The target is enamine/imine deaminase.

Target sequence: MSRTLSTENAPAAIGPYVQGVDLGSMIITSGQIPVDPKTGDVPEDVAAQARQSLENVKAIVESAGLKVGDIVKTTVFVKDLNDFATVNAAYEAFFTEHKATFPARSCVEVARLPKDVKIEIEAIAVRR

Starting nanobody, numbered sequentially rather than by an antibody scheme: QVQLVETGGGLVQAGGSLRLSCATSGFTVSKYNMGWYRQAPGKERELVASITRSGKTKYADSVKGRFTISRDNAKNTISLEMNSLKPDDTAVYYCNIDDVYGGPYGNWGQGTQVTVSS

Predicted complex (target, then binder):
């Protein structure tokens, strides 16, 4: 059985999607663009955007009772792969600050992201 | 139940001005980013102005410098001041939440017609 995840600590899901689903043994998040759930603002800087997307993923994972260290897969969508070194540094800092091992990862350049943001991140986490 | 009622449209000559208003009920506008959208005949609905919860605004290039979006959270309303109107601004105008995918699922108002004659 799956359950819908919903938290005020990530941007609200207004359309025909949910913030995430909990399948019991694993959870899957929607892709998170870097909207601050409190202000609705998107930071200009790509490192700040990477951090905000990861914070939104974290909030959804935590709403299921899991932690950053339970994330086993991420997919990182970037507008411009020339930003990869900067995105990678922010990404590394995020998992290191949470004392988490690094998940499996895909990173791809896309033609366009919602709101013309520079990054979107989705994740899969597992419950032991 | 979410309701959106757009008013203030009409027929105006090029170079003129209009002020649109959006009365909302069934949700609290201060909790959401809000936007004004327009749809010309045979075209897709497009976002022309947005305002975040913190008050940051963005505009489509075609209206930048001419349109001003504002919110009145106490009255639960959103407004669009339109100046220096052009025939290309002719469309039905709608307000809604400015979510990742352009608003609440399946819940649009009737809109308000703006017609700009040359």
């Amino acid at each position: 059985m799956s359950r819908t995840l919903s938290t005020e600590n990530a941007p609200a899901a207004i359309g025909p999607y949910v913030q995430g689903v909990d399948l019991g043994s694993m959870i899957i998040t929607s892709g998170q663009i870097p909207v601050d759930p409190k202000t609705g603002d998107v930071p200009e800087d790509v490192a700040a955007q990477a951090r905000q997307s990861l914070e939104n993923v974290k909030a959804i994972v935590e709403s299921a009772g899991l932690k950053v260290g339970d994330i086993v897969k991420t997919t990182v969508f970037v507008k411009d792969l020339n930003d990869f070194a900067t995105v990678n540094a922010a990404y590394e800092a995020f998992f290191t600050e949470h004392k988490a091992t690094f998940p499996a990862r895909s990173c791809v350049e896309v033609a366009r992201l919602p709101k013309d943001v520079k990054i979107e991140i989705e994740a899969i986490a597992v419950r032991r | 139940q979410v309701q959106l009622v757009e008013t203030g449209g009409g027929l105006v000559q090029a170079g003129g001005s209009l002020r649109l208003s959006c009365a909302t009920s069934g949700f609290t506008v201060s909790k959401y980013n809000m936007g004004w959208y327009r749809q010309a005949p045979g075209k897709e609905r497009e976002l022309v102005a947005s305002i975040t919860r913190s008050g940051k605004t963005k505009y489509a290039d075609s209206v930048k410098g001419r349109f001003t979006i504002s919110r009145d959270n106490a009255k639960n309303t959103i407004s669009l001041e339109m100046n220096s109107l052009k025939p290309d601004d002719t469309a039905v105008y709608y307000c809604n939440i400015d979510d990742v995918y352009g608003g609440p699922y399946g819940n649009w108002g009737q809109g308000t017609q703006v017609t700009v004659s040359s």

Every structure and every effect on binding described here comes from a model's prediction of the interface, not from a measurement.

Problem: The best design so far serves as the template, beginning with the starting nanobody. What does p.Asn33Gly/p.Tyr101Leu do to it?

Solution: Predicted affinity falls sharply. In the template, Asn33 of CDR1 hydrogen-bonds to the backbone of target Gly40, and Tyr101 of CDR3 rests against target Tyr17. Glycine cannot supply that side-chain bond and leucine lacks an aromatic ring. Either loss could explain why the model cannot place the mutant reliably.

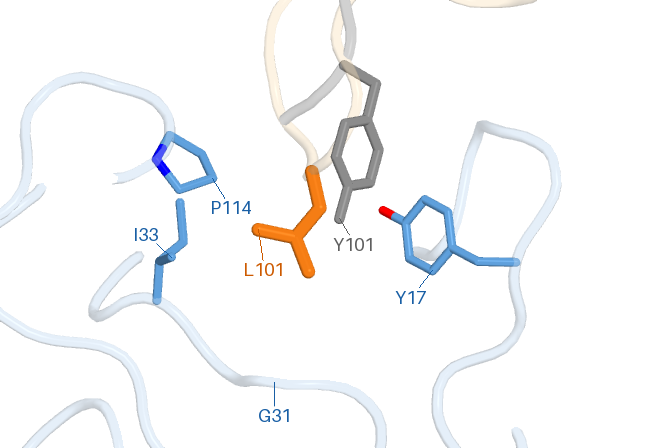
p.Tyr101Leu overlaid on the template's pose near target Tyr17, Ile33 and Pro114, with the old side chain gray, the new one orange and target residues blue. Dashes in these pictures mark polar contacts in a single prediction; the text follows the consensus of the predictions, so the two can differ.

Problem: How does p.Pro104Met/p.Tyr105Val, in CDR3, compare?

Solution: It performs about the same in silico, so the template stays. Val105 gives up tyrosine's contact with target Gly15 and Pro16, while Met104 reaches target Ile14, which proline did not. Nanobody Asp99 also loses its hydrogen bond to target Tyr17. The new hydrophobic contact may offset these losses.

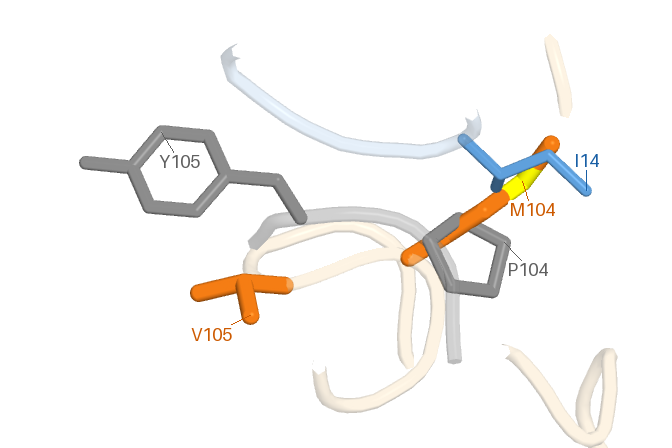
p.Pro104Met/p.Tyr105Val near target Ile14, with the old nanobody overlaid on the new pose.

Problem: What happens with p.Thr52Ala/p.Lys56Arg/p.Asp98Gly?

Solution: The mutant is far less likely to bind, by the model, and has no dependable pose. In CDR2, Thr52 hydrogen-bonds to target Asp41 and Lys56 lies against it; in CDR3, Asp98 forms a salt bridge with target Lys115. Alanine and glycine cannot make those polar links, so the mutant probably loosens separate anchors at once.

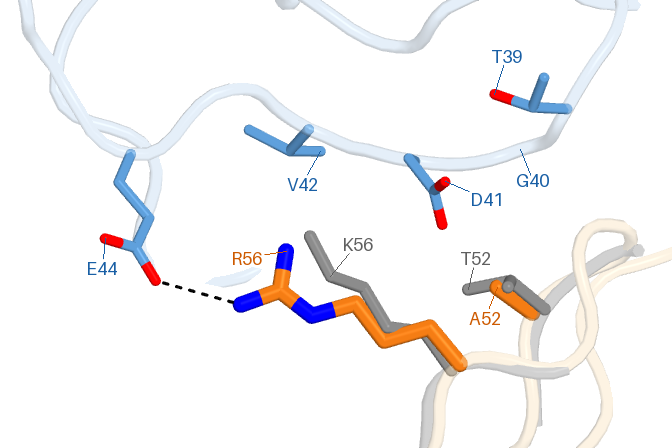
p.Thr52Ala/p.Lys56Arg beside target Thr39, Gly40 and Asp41.

Problem: Does p.Asp98Lys/p.Tyr101Asp/p.Gly103Thr help or hurt?

Solution: It is expected to hurt badly, and no convincing complex emerges. Lys98 puts a positive charge where aspartate paired with target Lys115, and Asp101 removes the ring that met target Tyr17. Both are plausible causes. Nanobody Gly103 had no consistent contact to lose.

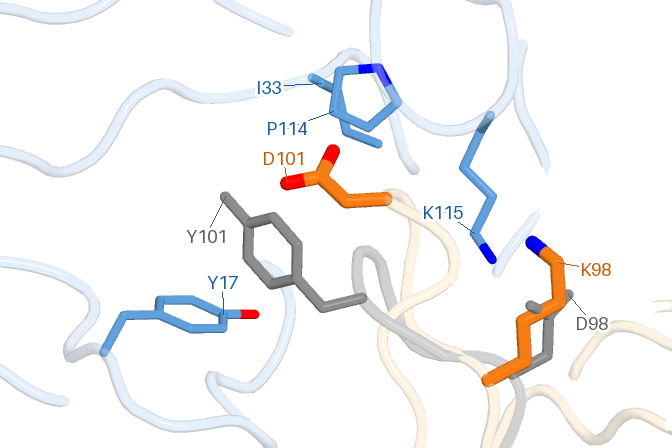
p.Asp98Lys/p.Tyr101Asp overlaid on the template's pose near target Tyr17 and Lys115.

Problem: What about p.Lys56Arg/p.Asp98Gly/p.Tyr105Gly?

Solution: This mutant greatly underperforms in silico, again without a reliable pose. Arg56 keeps a positive charge for target Asp41, but the glycines remove the side chains that met target Lys115, Gly15 and Pro16. Every mutant so far without an acid at nanobody position 98 has fared badly, which implicates the salt bridge without isolating it.

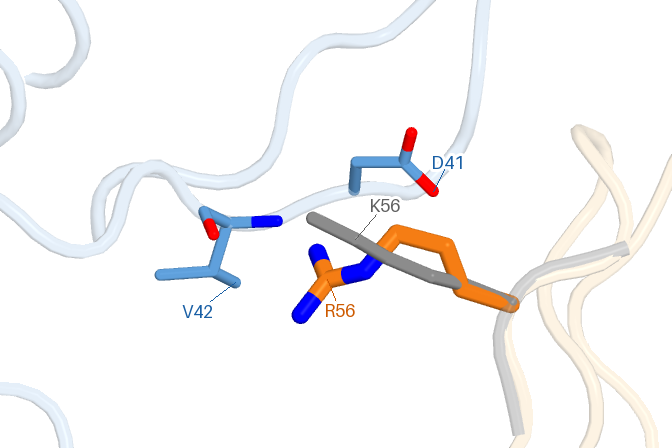
p.Lys56Arg overlaid on the template's pose beside target Asp41 and Val42.

Problem: Where does p.Lys31Arg/p.Arg53Gln/p.Val100Gln lead?

Solution: Predicted affinity rises, and the mutant becomes the template. In CDR3, Val100 only leaned on target Ile33, whereas Gln100 hydrogen-bonds to target Tyr17 and the backbone of Pro11 and Ala12. An amide suits such exposed loop backbone, and may be the main gain. In CDR2, Gln53 preserves arginine's backbone bonds to target Pro37, Lys38 and Thr39. In CDR1, Arg31 grazes target Glu8 and Ala12, where lysine made no lasting contact.

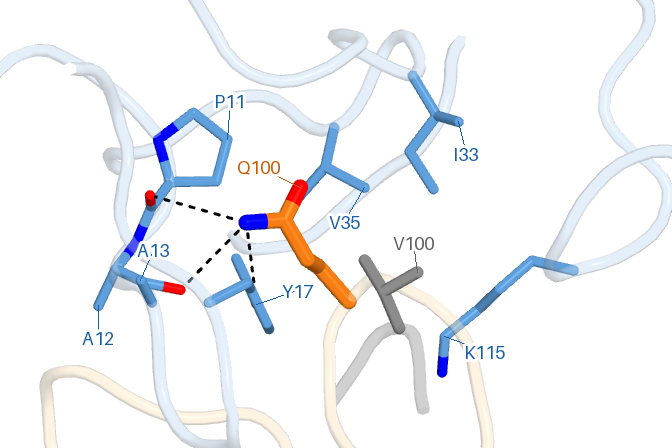
p.Val100Gln among target Pro11, Ala12, Tyr17 and Ile33.

Problem: What comes of the conservative pair p.Tyr32Phe/p.Asp98Glu?

Solution: It outperforms the template in silico and replaces it. Phe32 covers target Ala12 and Ile14 as tyrosine did, and Glu98 keeps the salt bridge to target Lys115. The differences lie elsewhere: nanobody Arg31 now settles against target Ala12 and hydrogen-bonds to the Ala10 backbone, while nanobody Thr52 leaves target Gly40. Dropping a hydroxyl or lengthening the acid may let CDR1 sit better.

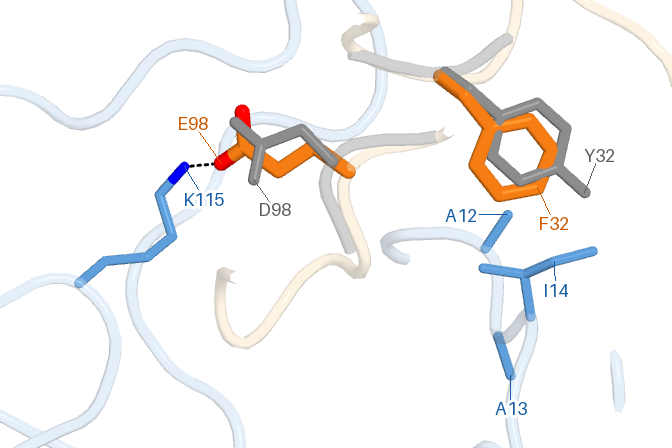
p.Tyr32Phe/p.Asp98Glu with target Ala12, Ile14 and Lys115.

Problem: How does the model judge p.Gln53Glu/p.Gln100Tyr?

Solution: Binding becomes much less likely, with no trustworthy pose. Gln53 was bonded to the backbone of target Pro37 to Thr39, and Gln100 to that of Pro11 and Ala12. Glutamate's side chain cannot donate hydrogen bonds and brings a negative charge toward target Asp41, while a rigid tyrosine may not reproduce the amide's geometry.

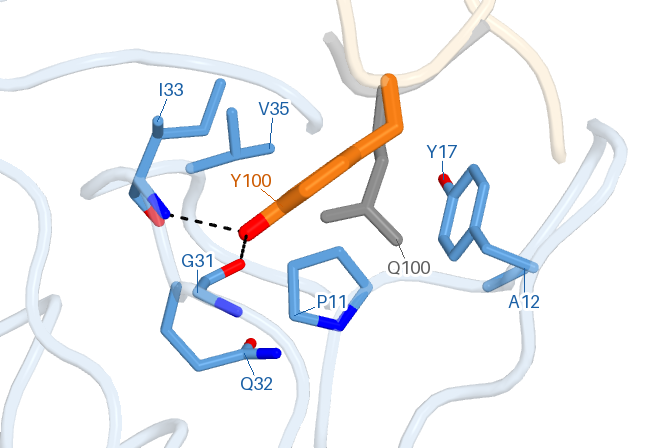
p.Gln100Tyr near target Pro11, Ala12, Tyr17 and Ile33.

Problem: What is the effect of p.Thr52Ser/p.Ile97Asp?

Solution: Predicted affinity drops steeply. Ser52 retains the hydrogen bond to target Asp41, so suspicion falls on Asp97 in CDR3, which presses a charge against the hydrophobic target Ile14 where isoleucine was a natural match. Nanobody Asp99 gains backbone bonds to target Ile14 and Gly15, but nanobody Arg31 loses its hold on Ala10 and Ala12.

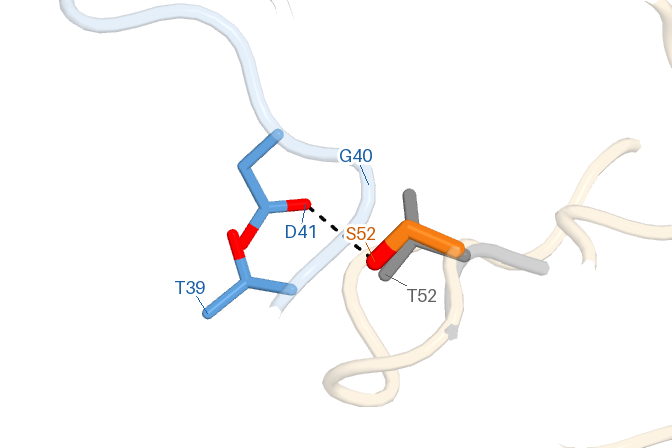
p.Thr52Ser beside target Thr39, Gly40 and Asp41.

Problem: How does p.Val29Phe/p.Thr52Gln/p.Ser54Gly fare?

Solution: The mutant is more likely to bind, by the model, and is carried forward as the template. The longer Gln52 keeps the hydrogen bond to target Asp41 and also lies against Gly40 and Asp41. Gly54 sheds serine's bond to Asp41 but retains the backbone pairing with target Thr39, and nanobody Gln53 loses its bond to target Lys38. Phe29, like valine, makes no steady contact, yet nearby Phe27 now meets target Ile14, perhaps because CDR1 rearranges.

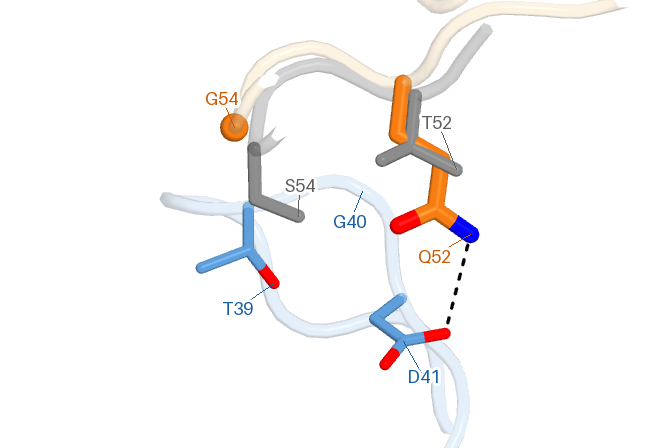
p.Thr52Gln/p.Ser54Gly with target Thr39, Gly40 and Asp41.

Problem: What does p.Phe27Arg/p.Gly102Ser/p.Tyr105His change?

Solution: It underperforms in silico. Arg27 merely brushes target Ala13, where phenylalanine sat against Ile14. His105 still reaches Ile14 but not Gly15, and Ser102 loses glycine's faint contact with target Lys115. Although nanobody Val2 moves onto Ile14, more polar surroundings probably suit that residue less well. Nanobody Gln100 also loses its bond to target Pro11.

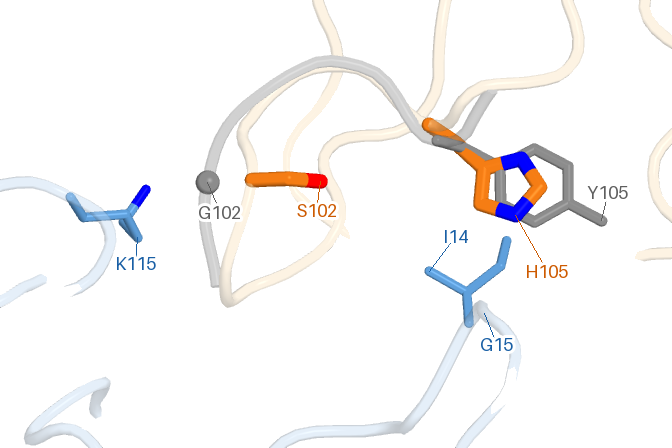
p.Gly102Ser/p.Tyr105His near target Ile14, Gly15 and Lys115.

Problem: And p.Phe27Tyr/p.Phe32Trp/p.Asp99Thr?

Solution: These substitutions are expected to hurt a great deal. Tyr27 leaves target Ile14, and Trp32 only skims it, whereas Phe32 covered Ala12 through Ile14. Thr99 loses aspartate's hydrogen bond to target Tyr17, and nanobody Gln52 detaches from target Asp41. Tyrosine fitted position 32 in earlier designs, so tryptophan may simply be too bulky.

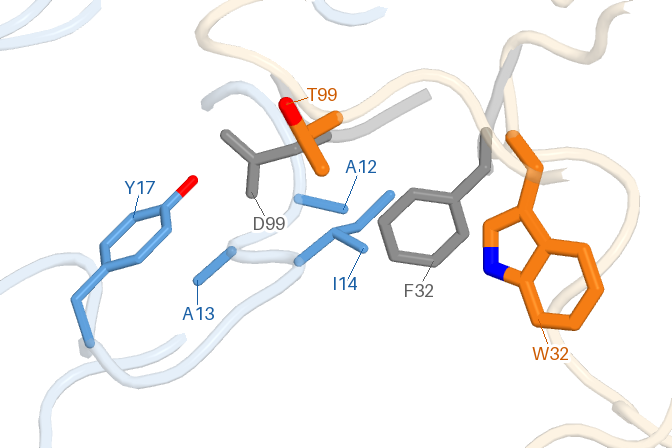
p.Phe32Trp/p.Asp99Thr near target Ala12, Ala13, Ile14 and Tyr17.

Problem: What follows from p.Arg31Lys/p.Gln52Thr/p.Tyr101His?

Solution: Predicted affinity falls. Lys31 still touches target Ala12 but lacks arginine's bonds to the backbone of Thr7 and Ala10, which the broad guanidinium group is better shaped to make. His101 keeps target Tyr17 and the backbone bond to Gly31, yet the smaller ring misses Ile33 and Pro114. Thr52 remains bonded to target Asp41, so it seems the least likely cause.

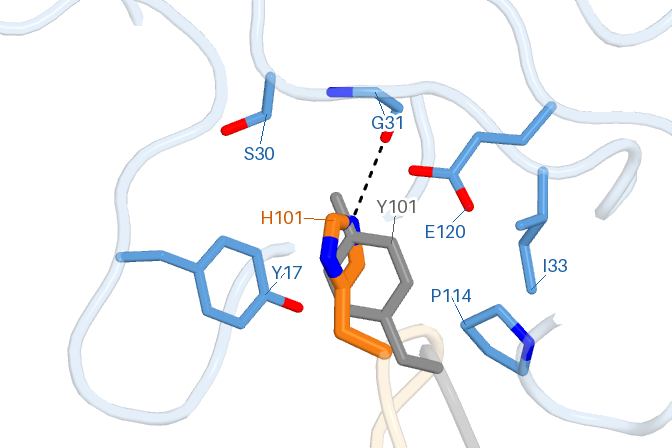
p.Tyr101His among target Tyr17, Gly31, Ile33 and Pro114.

Problem: Is p.Arg31Asn/p.Lys56Arg/p.Gln100Val more or less likely to bind?

Solution: Far less likely, by the model. The shorter Asn31 loses the backbone bonds to target Thr7 and Ala10, and Arg56 hardly reaches target Asp41, with which lysine formed a salt bridge. Val100 adds nonpolar contact with target Ile33 and Val35 but cannot bond to the Pro11 and Ala12 backbone. Extra packing apparently does not repay the lost polar links.

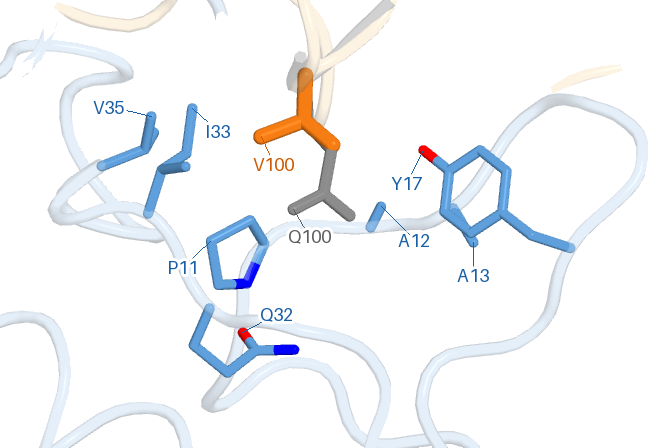
p.Gln100Val with target Pro11, Ala12, Ile33 and Val35.

Problem: What if p.Gln53Arg/p.Gly54Ser/p.Gln100Val restores these starting residues?

Solution: The mutant underperforms heavily in silico, and its placement becomes uncertain. Valine again cannot make glutamine's bonds to target Pro11 and Ala12, and the CDR2 substitutions alter the turn paired with target Thr39. All three residues were compatible with the starting pose, so the contacts do not fully explain a drop this large.

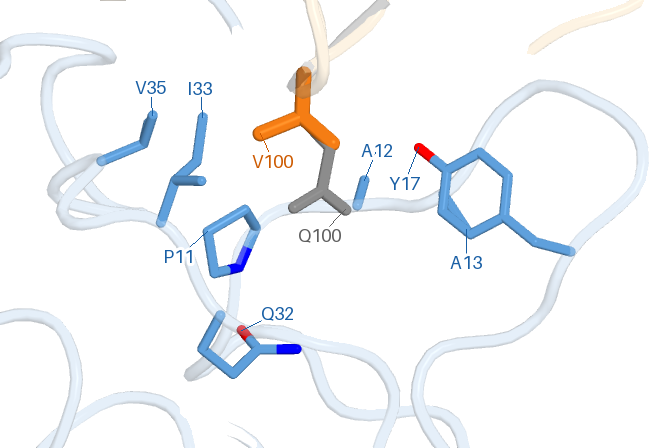
p.Gln100Val near target Pro11, Ala12 and Tyr17.

Problem: How does p.Arg31Lys/p.Tyr101Pro turn out?

Solution: Predicted affinity plunges. Lys31 again lacks arginine's backbone bonds. Pro101 retains only target Pro114, abandoning Tyr17, Ile33 and Gly31, and neighbouring Gln100 loses its bonds to target Pro11 and Ala12. Since lysine also appeared in the milder setback with His101, proline probably accounts for the extra damage by removing the aromatic ring and constraining CDR3.

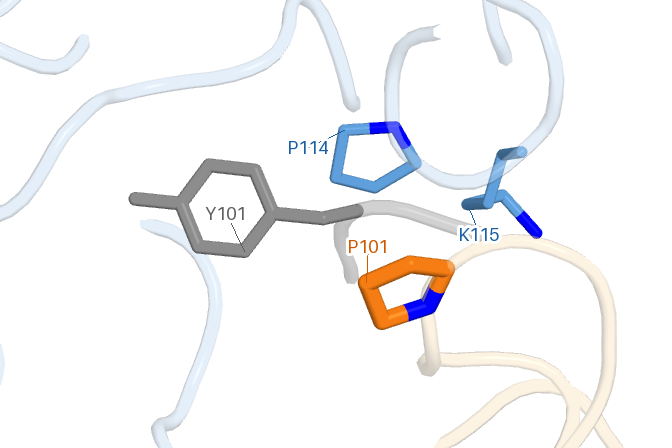
p.Tyr101Pro near target Pro114 and Lys115, with the old nanobody overlaid on the new pose.

Problem: What does p.Gln52Arg/p.Gln100Trp/p.Tyr101Gln bring?

Solution: It is expected to hurt severely. Arg52 gains a salt bridge with target Asp41, and Trp100 hydrogen-bonds to target Ala12 and Tyr17, though no longer to Pro11. Gln101 keeps only Tyr17, losing target Gly31, Ile33 and Pro114. Vacating the tyrosine's niche may outweigh the attractive new contacts.

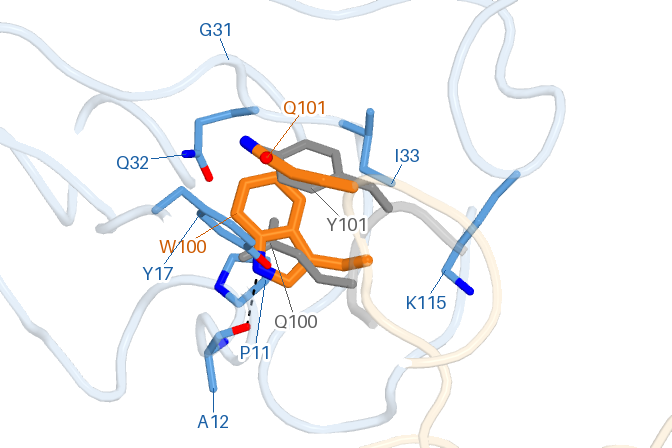
p.Gln100Trp/p.Tyr101Gln among target Pro11, Ala12, Tyr17 and Ile33.

The best design overall carries p.Val29Phe/p.Lys31Arg/p.Tyr32Phe/p.Thr52Gln/p.Arg53Gln/p.Ser54Gly/p.Asp98Glu/p.Val100Gln. It far outperforms the starting nanobody in silico, and its interface is modelled with confidence.

Final sequence: QVQLVETGGGLVQAGGSLRLSCATSGFTFSRFNMGWYRQAPGKERELVASIQQGGKTKYADSVKGRFTISRDNAKNTISLEMNSLKPDDTAVYYCNIEDQYGGPYGNWGQGTQVTVSS

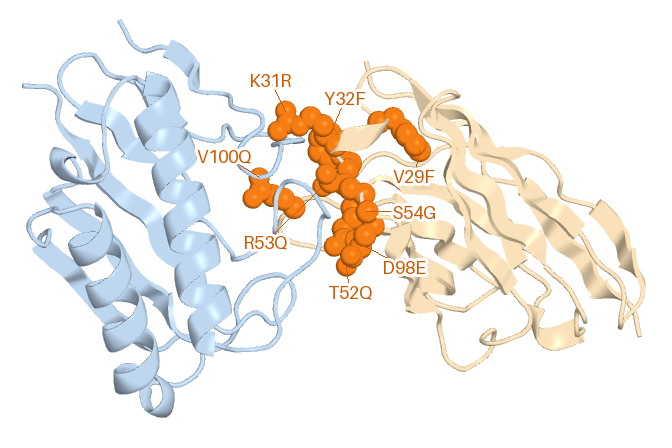
The final complex, with the target pale blue, the nanobody pale orange and side chains that differ from the start as orange spheres.

The predictions favor a nanobody that surrounds target Ile14 with hydrophobic and aromatic side chains: Phe27, Phe32, Ile97 and Tyr105. They also favor hydrogen-bond donors for the target's exposed loop backbone, with Arg31 reaching Thr7 and Ala10, Gln100 reaching Pro11 and Ala12, Gln53 reaching Pro37, and Asn33 reaching Gly40.

Nanobody Tyr101 fits among target Tyr17, Gly31, Ile33 and Pro114, with Asp99 also bonding to Tyr17. Target Lys115 is best met by an acid at position 98, and target Asp41 by Gln52 and Lys56, while Gly54 pairs with the Thr39 backbone.

Because the substitutions came in groups, the warnings are inferences too. The predictions argue against charges beside target Ile14, tryptophan at nanobody position 32, a neutral or positive residue at 98, replacing Tyr101, and trading away the backbone hydrogen bonds of Arg31 or Gln100.